# Fitting a helical minibinder to a DUF4198 protein

The target is a DUF4198 domain-containing protein from Photobacterium, possibly a single domain of it: MTFKQASIAVLMLSASSLSWADIRIIDTQSGSWVKVTEQGKPAANARVSVSNPANRGKVYKTNEHGEVFIPLYTRHSSTLTYSILTEEWNEYSKRSLHTDSFD

The starting binder has 89 residues: SHELEELVEELLAFMARKYPDFFERVERDPEAYQDLYDIAEEFVEDNYPDLSPEEVEALAYEVHDEFFDLLENAEEELIAAFEEARRRQ

This is the structural model for those sequences.
């Protein structure tokens, strides 16, 4: 294999190792439901965290359907960042508005 | 897809018959949303009895995923469709 052919193969392998996920968030008065799909399949046992200060240091794990409920401890509405680490060691994030019904 | 949207409409009708209080339940207890996957499986089993267990699981997942997407992006429209389906009972 020539150096040029090996470089092309590495690029093709790198591109084929790229991952994608859909992160869906349902906001509720007491928290959020997070659903993670990776490569079209449920991302079970994914580690989810949220930027809300009261939830700092807490990690939530998705179930067999890629879903987890995150209780949100806040007194006002804010845009939160959800950070996801899947079992495949791929990282994703999504921002979503949390609306507090008392805010 | 068009076919998946039609399945979600059928799921809403199924839920309106079998689980008419579903959205009141989730308003009181948001963790009840975890029941949606099992409800989607029940819908598929009841309406497509010739499917293998693997086919049921795959179709229920697709229908559930579309339903969850609508909850994120079009919740008010989805709930209105559910209420309309309840009125037709």
């Amino acid at each position: 294999m020539t150096f040029k052919q090996a470089s092309i193969a590495v690029l093709m392998l790198s591109a084929s190792s790229l991952s994608w996920a859909d992160i869906r968030i349902i906001d509720t008065q007491s928290g959020s439901w997070v659903k993670v799909t990776e490569q079209g399949k449920p991302a079970a046992n994914a580690r989810v965290s949220v930027s809300n200060p009261a939830n700092r240091g807490k990690v939530y794990k998705t179930n067999e359907h890629g879903e987890v409920f995150i209780p949100l401890y806040t007194r006002h509405s804010s845009t939160l960042t959800y950070s996801i680490l899947t079992e495949e060691w791929n990282e994703y994030s999504k921002r979503s508005l949390h609306t507090d019904s008392f805010d | 897809s068009h076919e998946l949207e039609e399945l979600v409409e059928e799921l809403l009708a199924f839920m309106a018959r079998k689980y008419p209080d579903f959205f009141e339940r989730v308003e009181r207890d948001p963790e009840a949303y975890q029941d949606l996957y099992d409800i989607a499986e029940e819908f598929v089993e009841d309406n497509y009895p010739d499917l293998s267990p693997e086919e049921v699981e795959a179709l229920a997942y697709e229908v559930h995923d579309e339903f969850f997407d609508l909850l994120e992006n079009a919740e008010e429209e989805l709930i209105a469709a559910f209420e309309e389906a309840r009125r037709r009972q």

The site lies mainly on the target's strands, where I26, W33 and F69 offer nonpolar surface and R24, K35 and K94 offer positive charge. Target loops contribute G40, K41, P42 and H65. The binder meets this surface chiefly with helices 3 and 4.

All structures and binding effects here are inferred by computation, not observed. Each design is compared with the incumbent, the best so far, beginning with the starting binder. Mutations always refer to the binder.

## 1. E27N/Y33V

Binder E27 hydrogen-bonds through the backbone to target Q29, while binder Y33 rests on target I26 and W33. The result is a predicted loss, with no reliable bound arrangement. Valine may be too short to cover the nonpolar patch, though either mutation could be responsible.

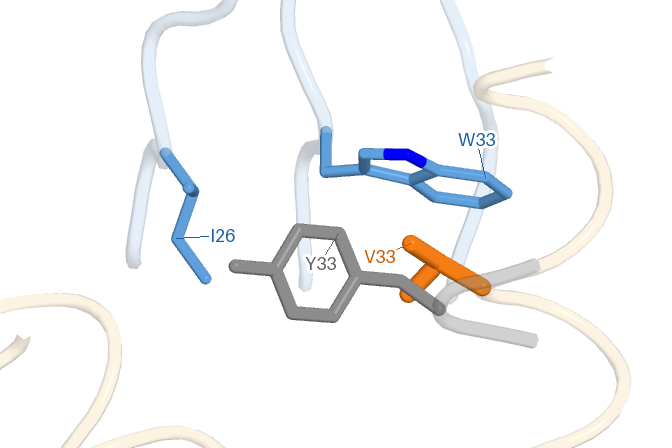
Y33V beside target I26 and W33, with the old side chain gray, the new one orange and target residues blue. Dashes in these pictures mark polar contacts in a single prediction; the text follows the consensus of the predictions, so the two can differ.

## 2. Y37S/D69E

Binder Y37 lies against target H65, and binder D69 forms a salt bridge with target R24. A loss is predicted, and the binder's placement becomes uncertain. Glutamate preserves the charge whereas serine discards a whole ring, making Y37S the likelier cause.

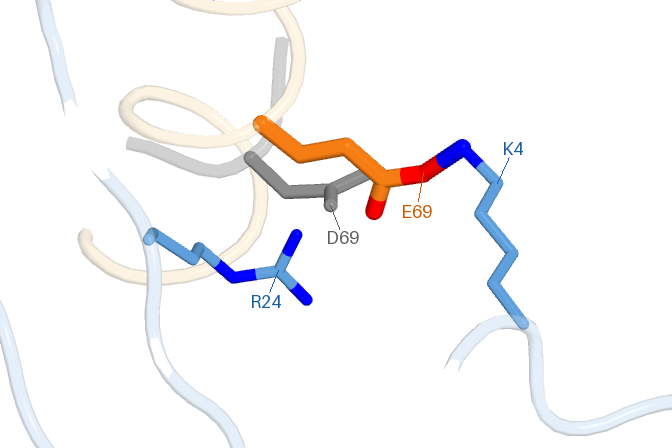
D69E with target K4 and R24.

## 3. P30W/D65E

Binder P30 sits on target T28 and F69, with a backbone hydrogen bond to target W33. Binder D65 pairs with target R24 and K35. The design gives a predicted loss and no dependable complex. Tryptophan may crowd the proline's niche, or the longer acid may shift the charge pairing.

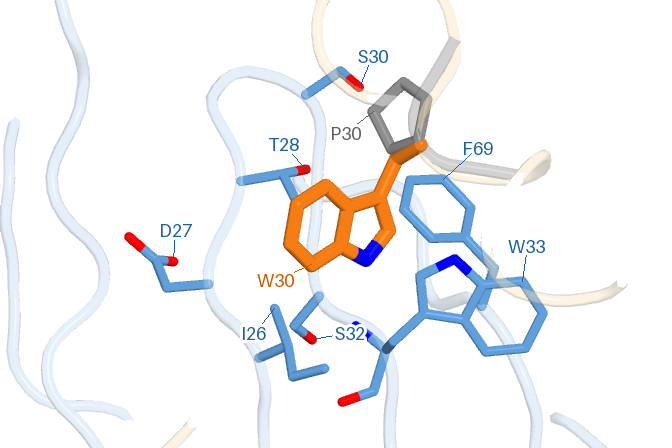
P30W, overlaid on the earlier pose, near target T28, W33 and F69.

## 4. Y37L/Y61F

Binder Y37 contacts target H65, while binder Y61 hydrogen-bonds to target T37 and leans on target P42. Together the mutations bring a predicted loss, leaving the docking unresolved. One removes a ring and the other only a hydroxyl, but their effects cannot be separated here.

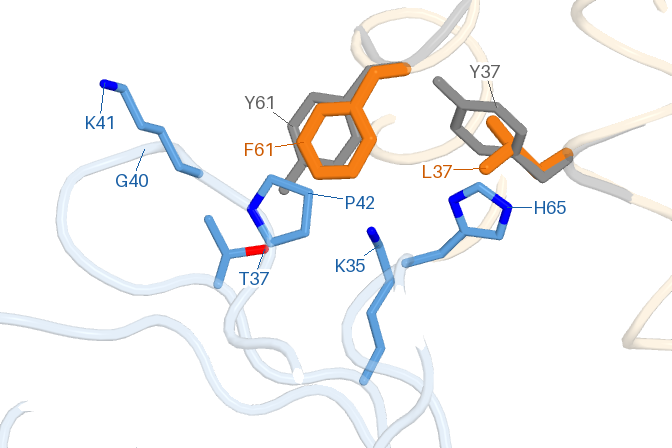
Y37L/Y61F, overlaid on the earlier pose, with target T37, P42 and H65.

## 5. E31F/D69S

Binder E31 lies on target F69, and binder D69 pairs with target R24. Again the prediction is a loss, without a trustworthy pose. Serine gives up the charge facing the arginine, and any aromatic contact from phenylalanine apparently fails to compensate.

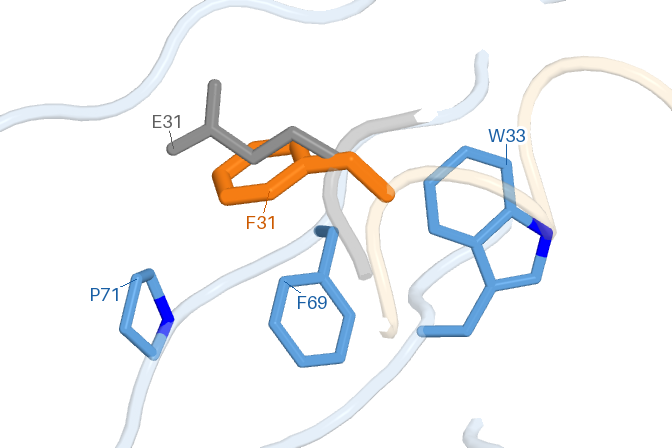
E31F near target W33, F69 and P71.

## 6. D69W/L71F

Both mutations fall in helix 4, where D69 engages target R24 and L71 touches target I26. This pair yields a predicted loss, and no convincing complex forms. Added bulk may hold the helix off the strand, and tryptophan cannot make a salt bridge.

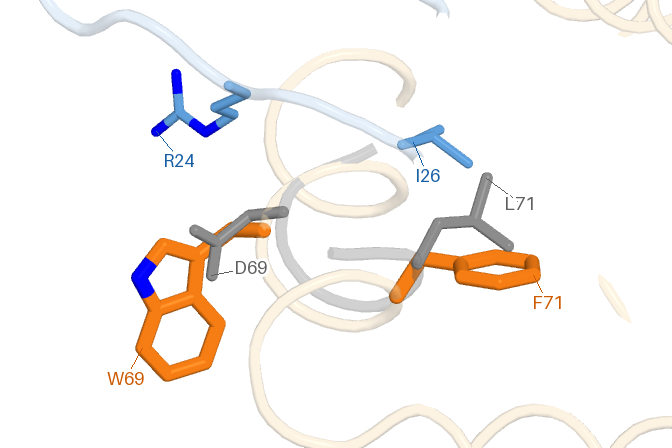
D69W/L71F, overlaid on the earlier pose, with target R24 and I26.

## 7. E31W/D65Y

Binder E31 meets target F69, while binder D65 bridges target R24 and K35. The outcome is a predicted loss with an ill-defined binding mode. Removing an acid from between two positive groups is plausibly costly, although the tryptophan may also fit poorly.

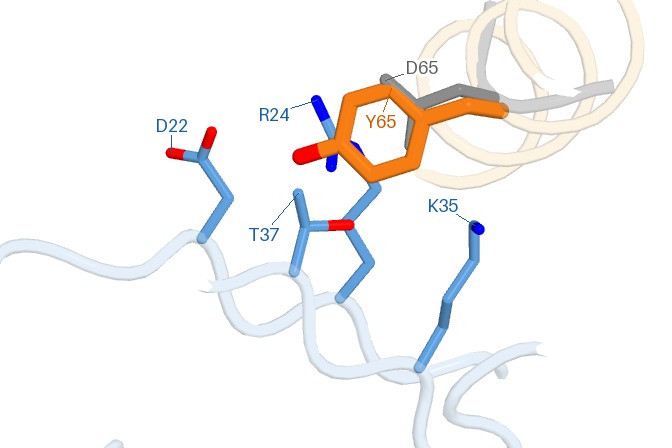
D65Y, overlaid on the earlier pose, among target D22, R24, K35 and T37.

## 8. Y33W/E72N

Binder Y33 covers target I26 and W33. Binder E72 lies along target R24, hydrogen-bonds to the target's I25 backbone and pairs with its K94. A predicted loss follows, with the binder's position in doubt. Asparagine lacks glutamate's reach and charge, and the larger ring at 33 may be awkward too.

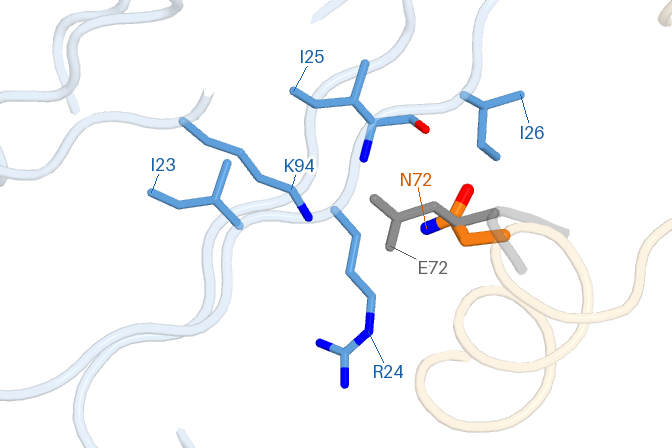
E72N, overlaid on the earlier pose, near target R24, I25 and K94.

## 9. P30V/Y37N

These helix 3 mutations replace P30, which rests on target T28 and F69, and Y37, which rests on target H65. They produce a predicted loss and no settled pose. Valine gives up proline's backbone constraint and asparagine offers less surface than tyrosine; either could matter.

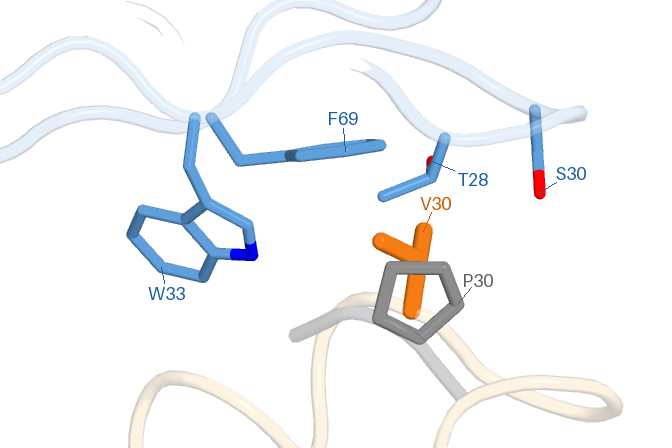
P30V among target T28, S30, W33 and F69.

## 10. Y61D/E75K

Binder Y61 contacts target T37 and P42, whereas E75, in helix 5, has no consistent partner. The design earns a predicted gain and becomes the incumbent.

Binder D61 only grazes target P42 and H65, and binder K75 brushes target D27. Binder D65 also loses its salt bridge to target R24, and binder D69 its packing there. These thinner contacts do not explain the gain, though exchanging an acid for a base near target D27 may help electrostatically.

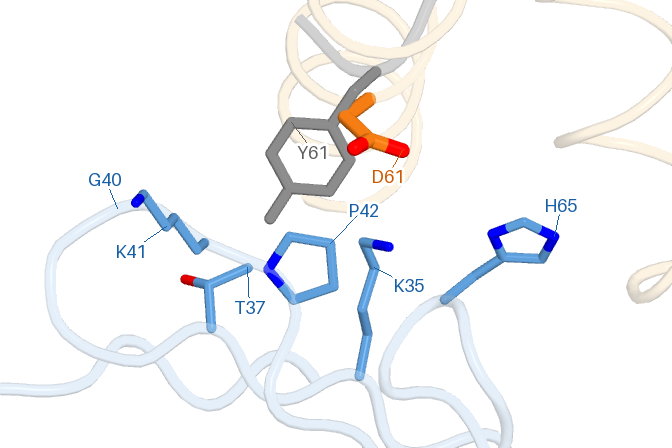
Y61D near target T37, P42 and H65.

## 11. Q34G/D61F

Binder Q34 lies against target W33, and the recently introduced D61 skims target P42 and H65. The predicted gain is large, and both mutations pass into the incumbent.

Binder F61 spreads over target T37, G40, K41 and P42, while binder G34 hardly reaches target W33. Binder D65 and D69 recover their lost contacts with target R24. The ring probably suits the flat peptide groups and proline of the loop, and glycine may let helix 3 settle closer. Since F61 also appears in the losing design 4, its value may depend on its companions.

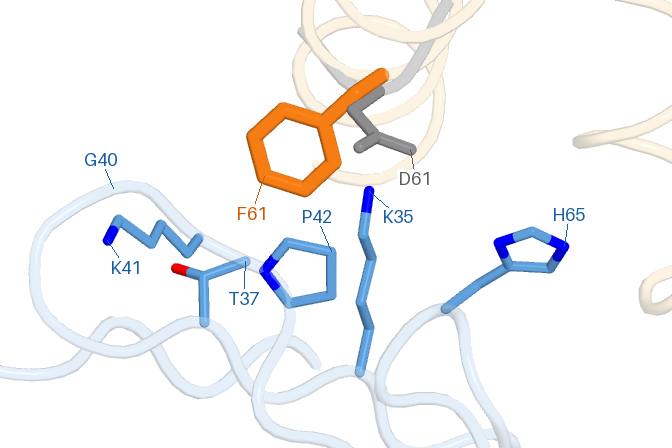
D61F against target T37, G40, K41 and P42.

## 12. Y33T/E72R

Binder Y33 now spans target I26, T28 and W33, and binder E72 still engages target R24, the I25 backbone and K94. A large loss is predicted, with no credible docking. Arginine would face two positive residues, a likely repulsion, while threonine shrinks the nonpolar contact.

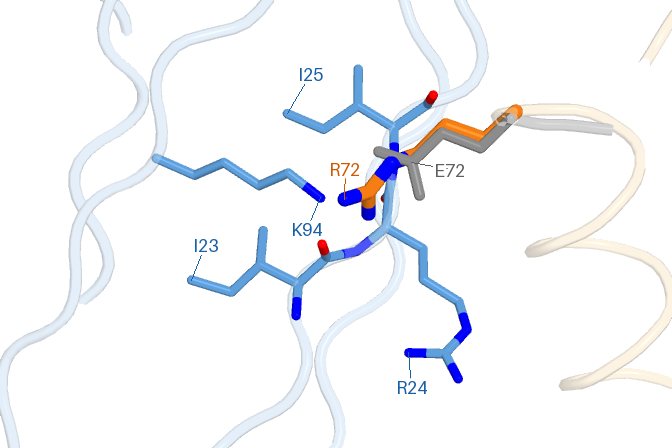
E72R, overlaid on the earlier pose, near target R24, I25 and K94.

## 13. E31D/D65E

Binder E31 touches target F69, and binder D65 pairs with target R24 and K35. Although both charges are conserved, the design suffers a large predicted loss.

Binder E65 keeps the salt bridges and adds a hydrogen bond to target T37, and binder H64 gains one to target E67. However, binder D31 scarcely reaches target W33 and F69. Binder P30 loses its backbone hydrogen bond, Y33 its contact with target T28, and D69 its packing on target R24. Side-chain length seems to govern how the helices seat, and new hydrogen bonds do not make up the difference.

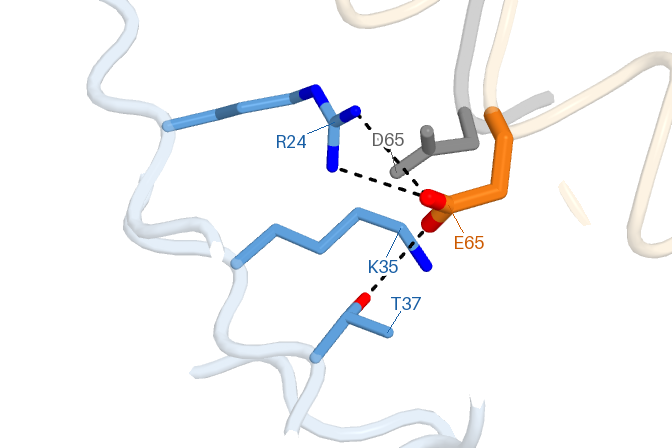
D65E with target R24, K35 and T37.

## 14. Y33T/D65L

Binder Y33 covers the patch around target I26 and W33, while binder D65 sits between target R24 and K35. Here the prediction is a large loss, and the complex is poorly defined. Leucine resembles aspartate in shape but lacks its charge, so both the charged and nonpolar contacts probably suffer.

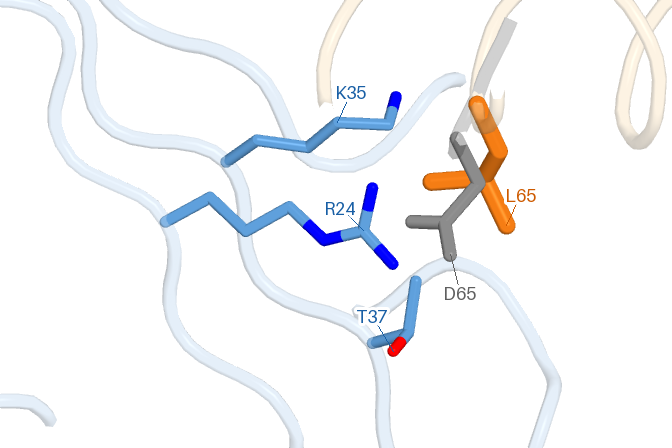
D65L beside target R24, K35 and T37.

## 15. Y33G/F68L

Binder Y33 and F68 share target I26 and W33, and F68 also reaches target R24, I25 and K35. Replacing both leads to a large predicted loss, with no reliable placement. Losing the two rings probably hollows out the nonpolar center of the interface.

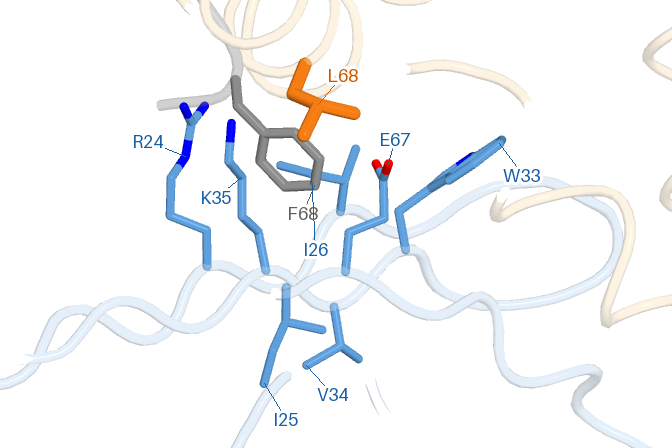
F68L among target R24, I25, I26, W33 and K35.

## 16. E31Q/F68P

Binder E31 rests on target F69, and binder F68 lies across the strands bearing target I26 and W33. This design also shows a large predicted loss and an uncertain pose. Proline is the stronger suspect, because it removes the ring and interrupts backbone hydrogen bonding within helix 4.

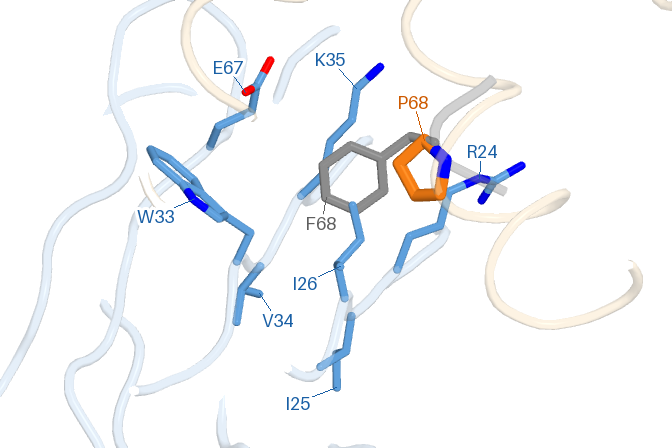
F68P, overlaid on the earlier pose, near target R24, I26, W33 and K35.

## 17. D69E/A74H

Binder D69 both packs and pairs with target R24, while A74, in a binder loop, makes no lasting target contact. A predicted gain makes this design the incumbent.

Binder E69 still lies against target R24 but no longer forms the salt bridge, and binder H74 finds no stable partner. The contacts leave the gain unexplained. Glutamate's greater helix propensity might contribute, although D69E is also part of the losing design 2.

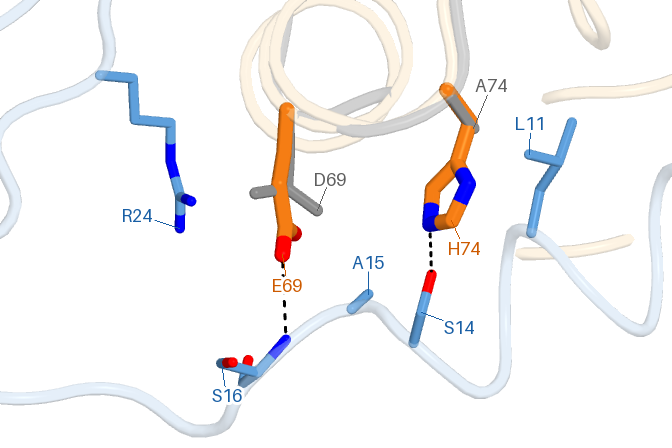
D69E/A74H, with the old binder overlaid on the new pose, near target L11, S14, A15, S16 and R24.

## 18. E5H/Y37E

Binder E5, in helix 1, has no regular contact with the target, while binder Y37 lies on target H65. The pair brings a large predicted loss.

Binder H5 remains unengaged, and E37 still touches target H65. Binder E31 gains contact with target W33, but binder P30 loses its backbone hydrogen bond to that residue. An acid near target E67 may be a poor substitute for the ring, unsettling helix 3.

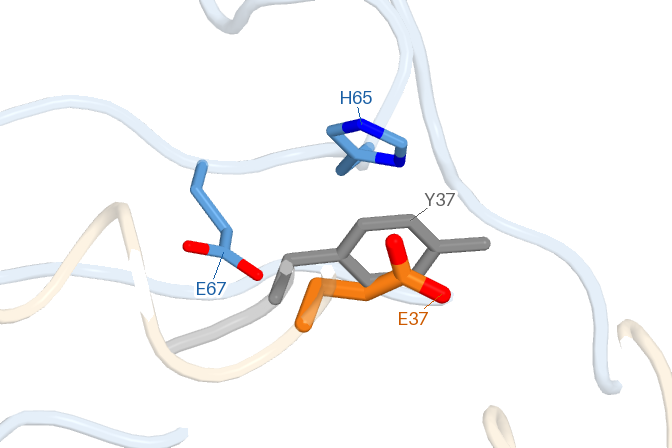
Y37E with target H65 and E67.

## The resulting binder

The best binder overall is design 17: SHELEELVEELLAFMARKYPDFFERVERDPEAYGDLYDIAEEFVEDNYPDLSPEEVEALAFEVHDEFFELLENHKEELIAAFEEARRRQ

It carries Q34G/Y61F/D69E/A74H/E75K, a large predicted gain over the start, and its interface is modelled with confidence. Binder K75 now hydrogen-bonds to the backbone of target D27.

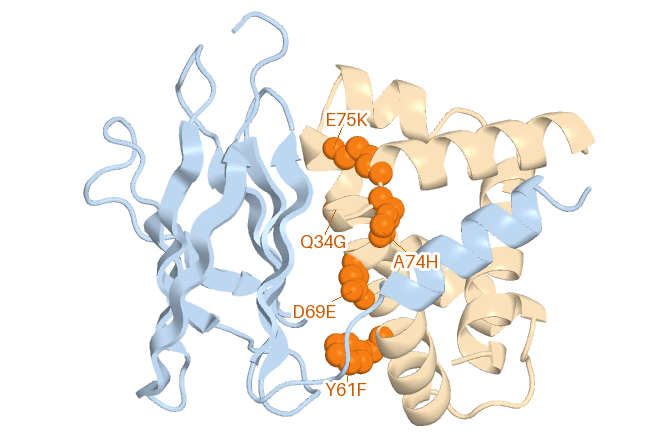
The final complex, with the target pale blue, the binder pale orange and side chains that differ from the start as orange spheres.

## What the target asks of a binder

The predictions favor an aromatic center flanked by acids, though paired mutations make each position's role an inference. Binder Y33 and F68 cover target I26 and W33, supported by L71. Binder D65 supplies a short acid for target R24 and K35, and E72 a longer one that reaches target K94 and the I25 backbone.

At the edges, the favored binder keeps compact P30 on target T28, E31 on target F69 and Y37 on target H65. F61 suits the target's G40–P42 loop in the company of G34, and K75 offers a positive hydrogen-bond donor near target D27. Binder position 69 accommodates either acid beside target R24, depending on context.

The predictions argue against shrinking the rings at binder positions 33, 37 and 68, removing the negative charge at 65, 69 or 72, adding bulk at 30, 31, 33 or 71, and placing proline within helix 4. Even charge-preserving changes at 31 and 65 call for caution, because this surface appears to recognize length as well as charge.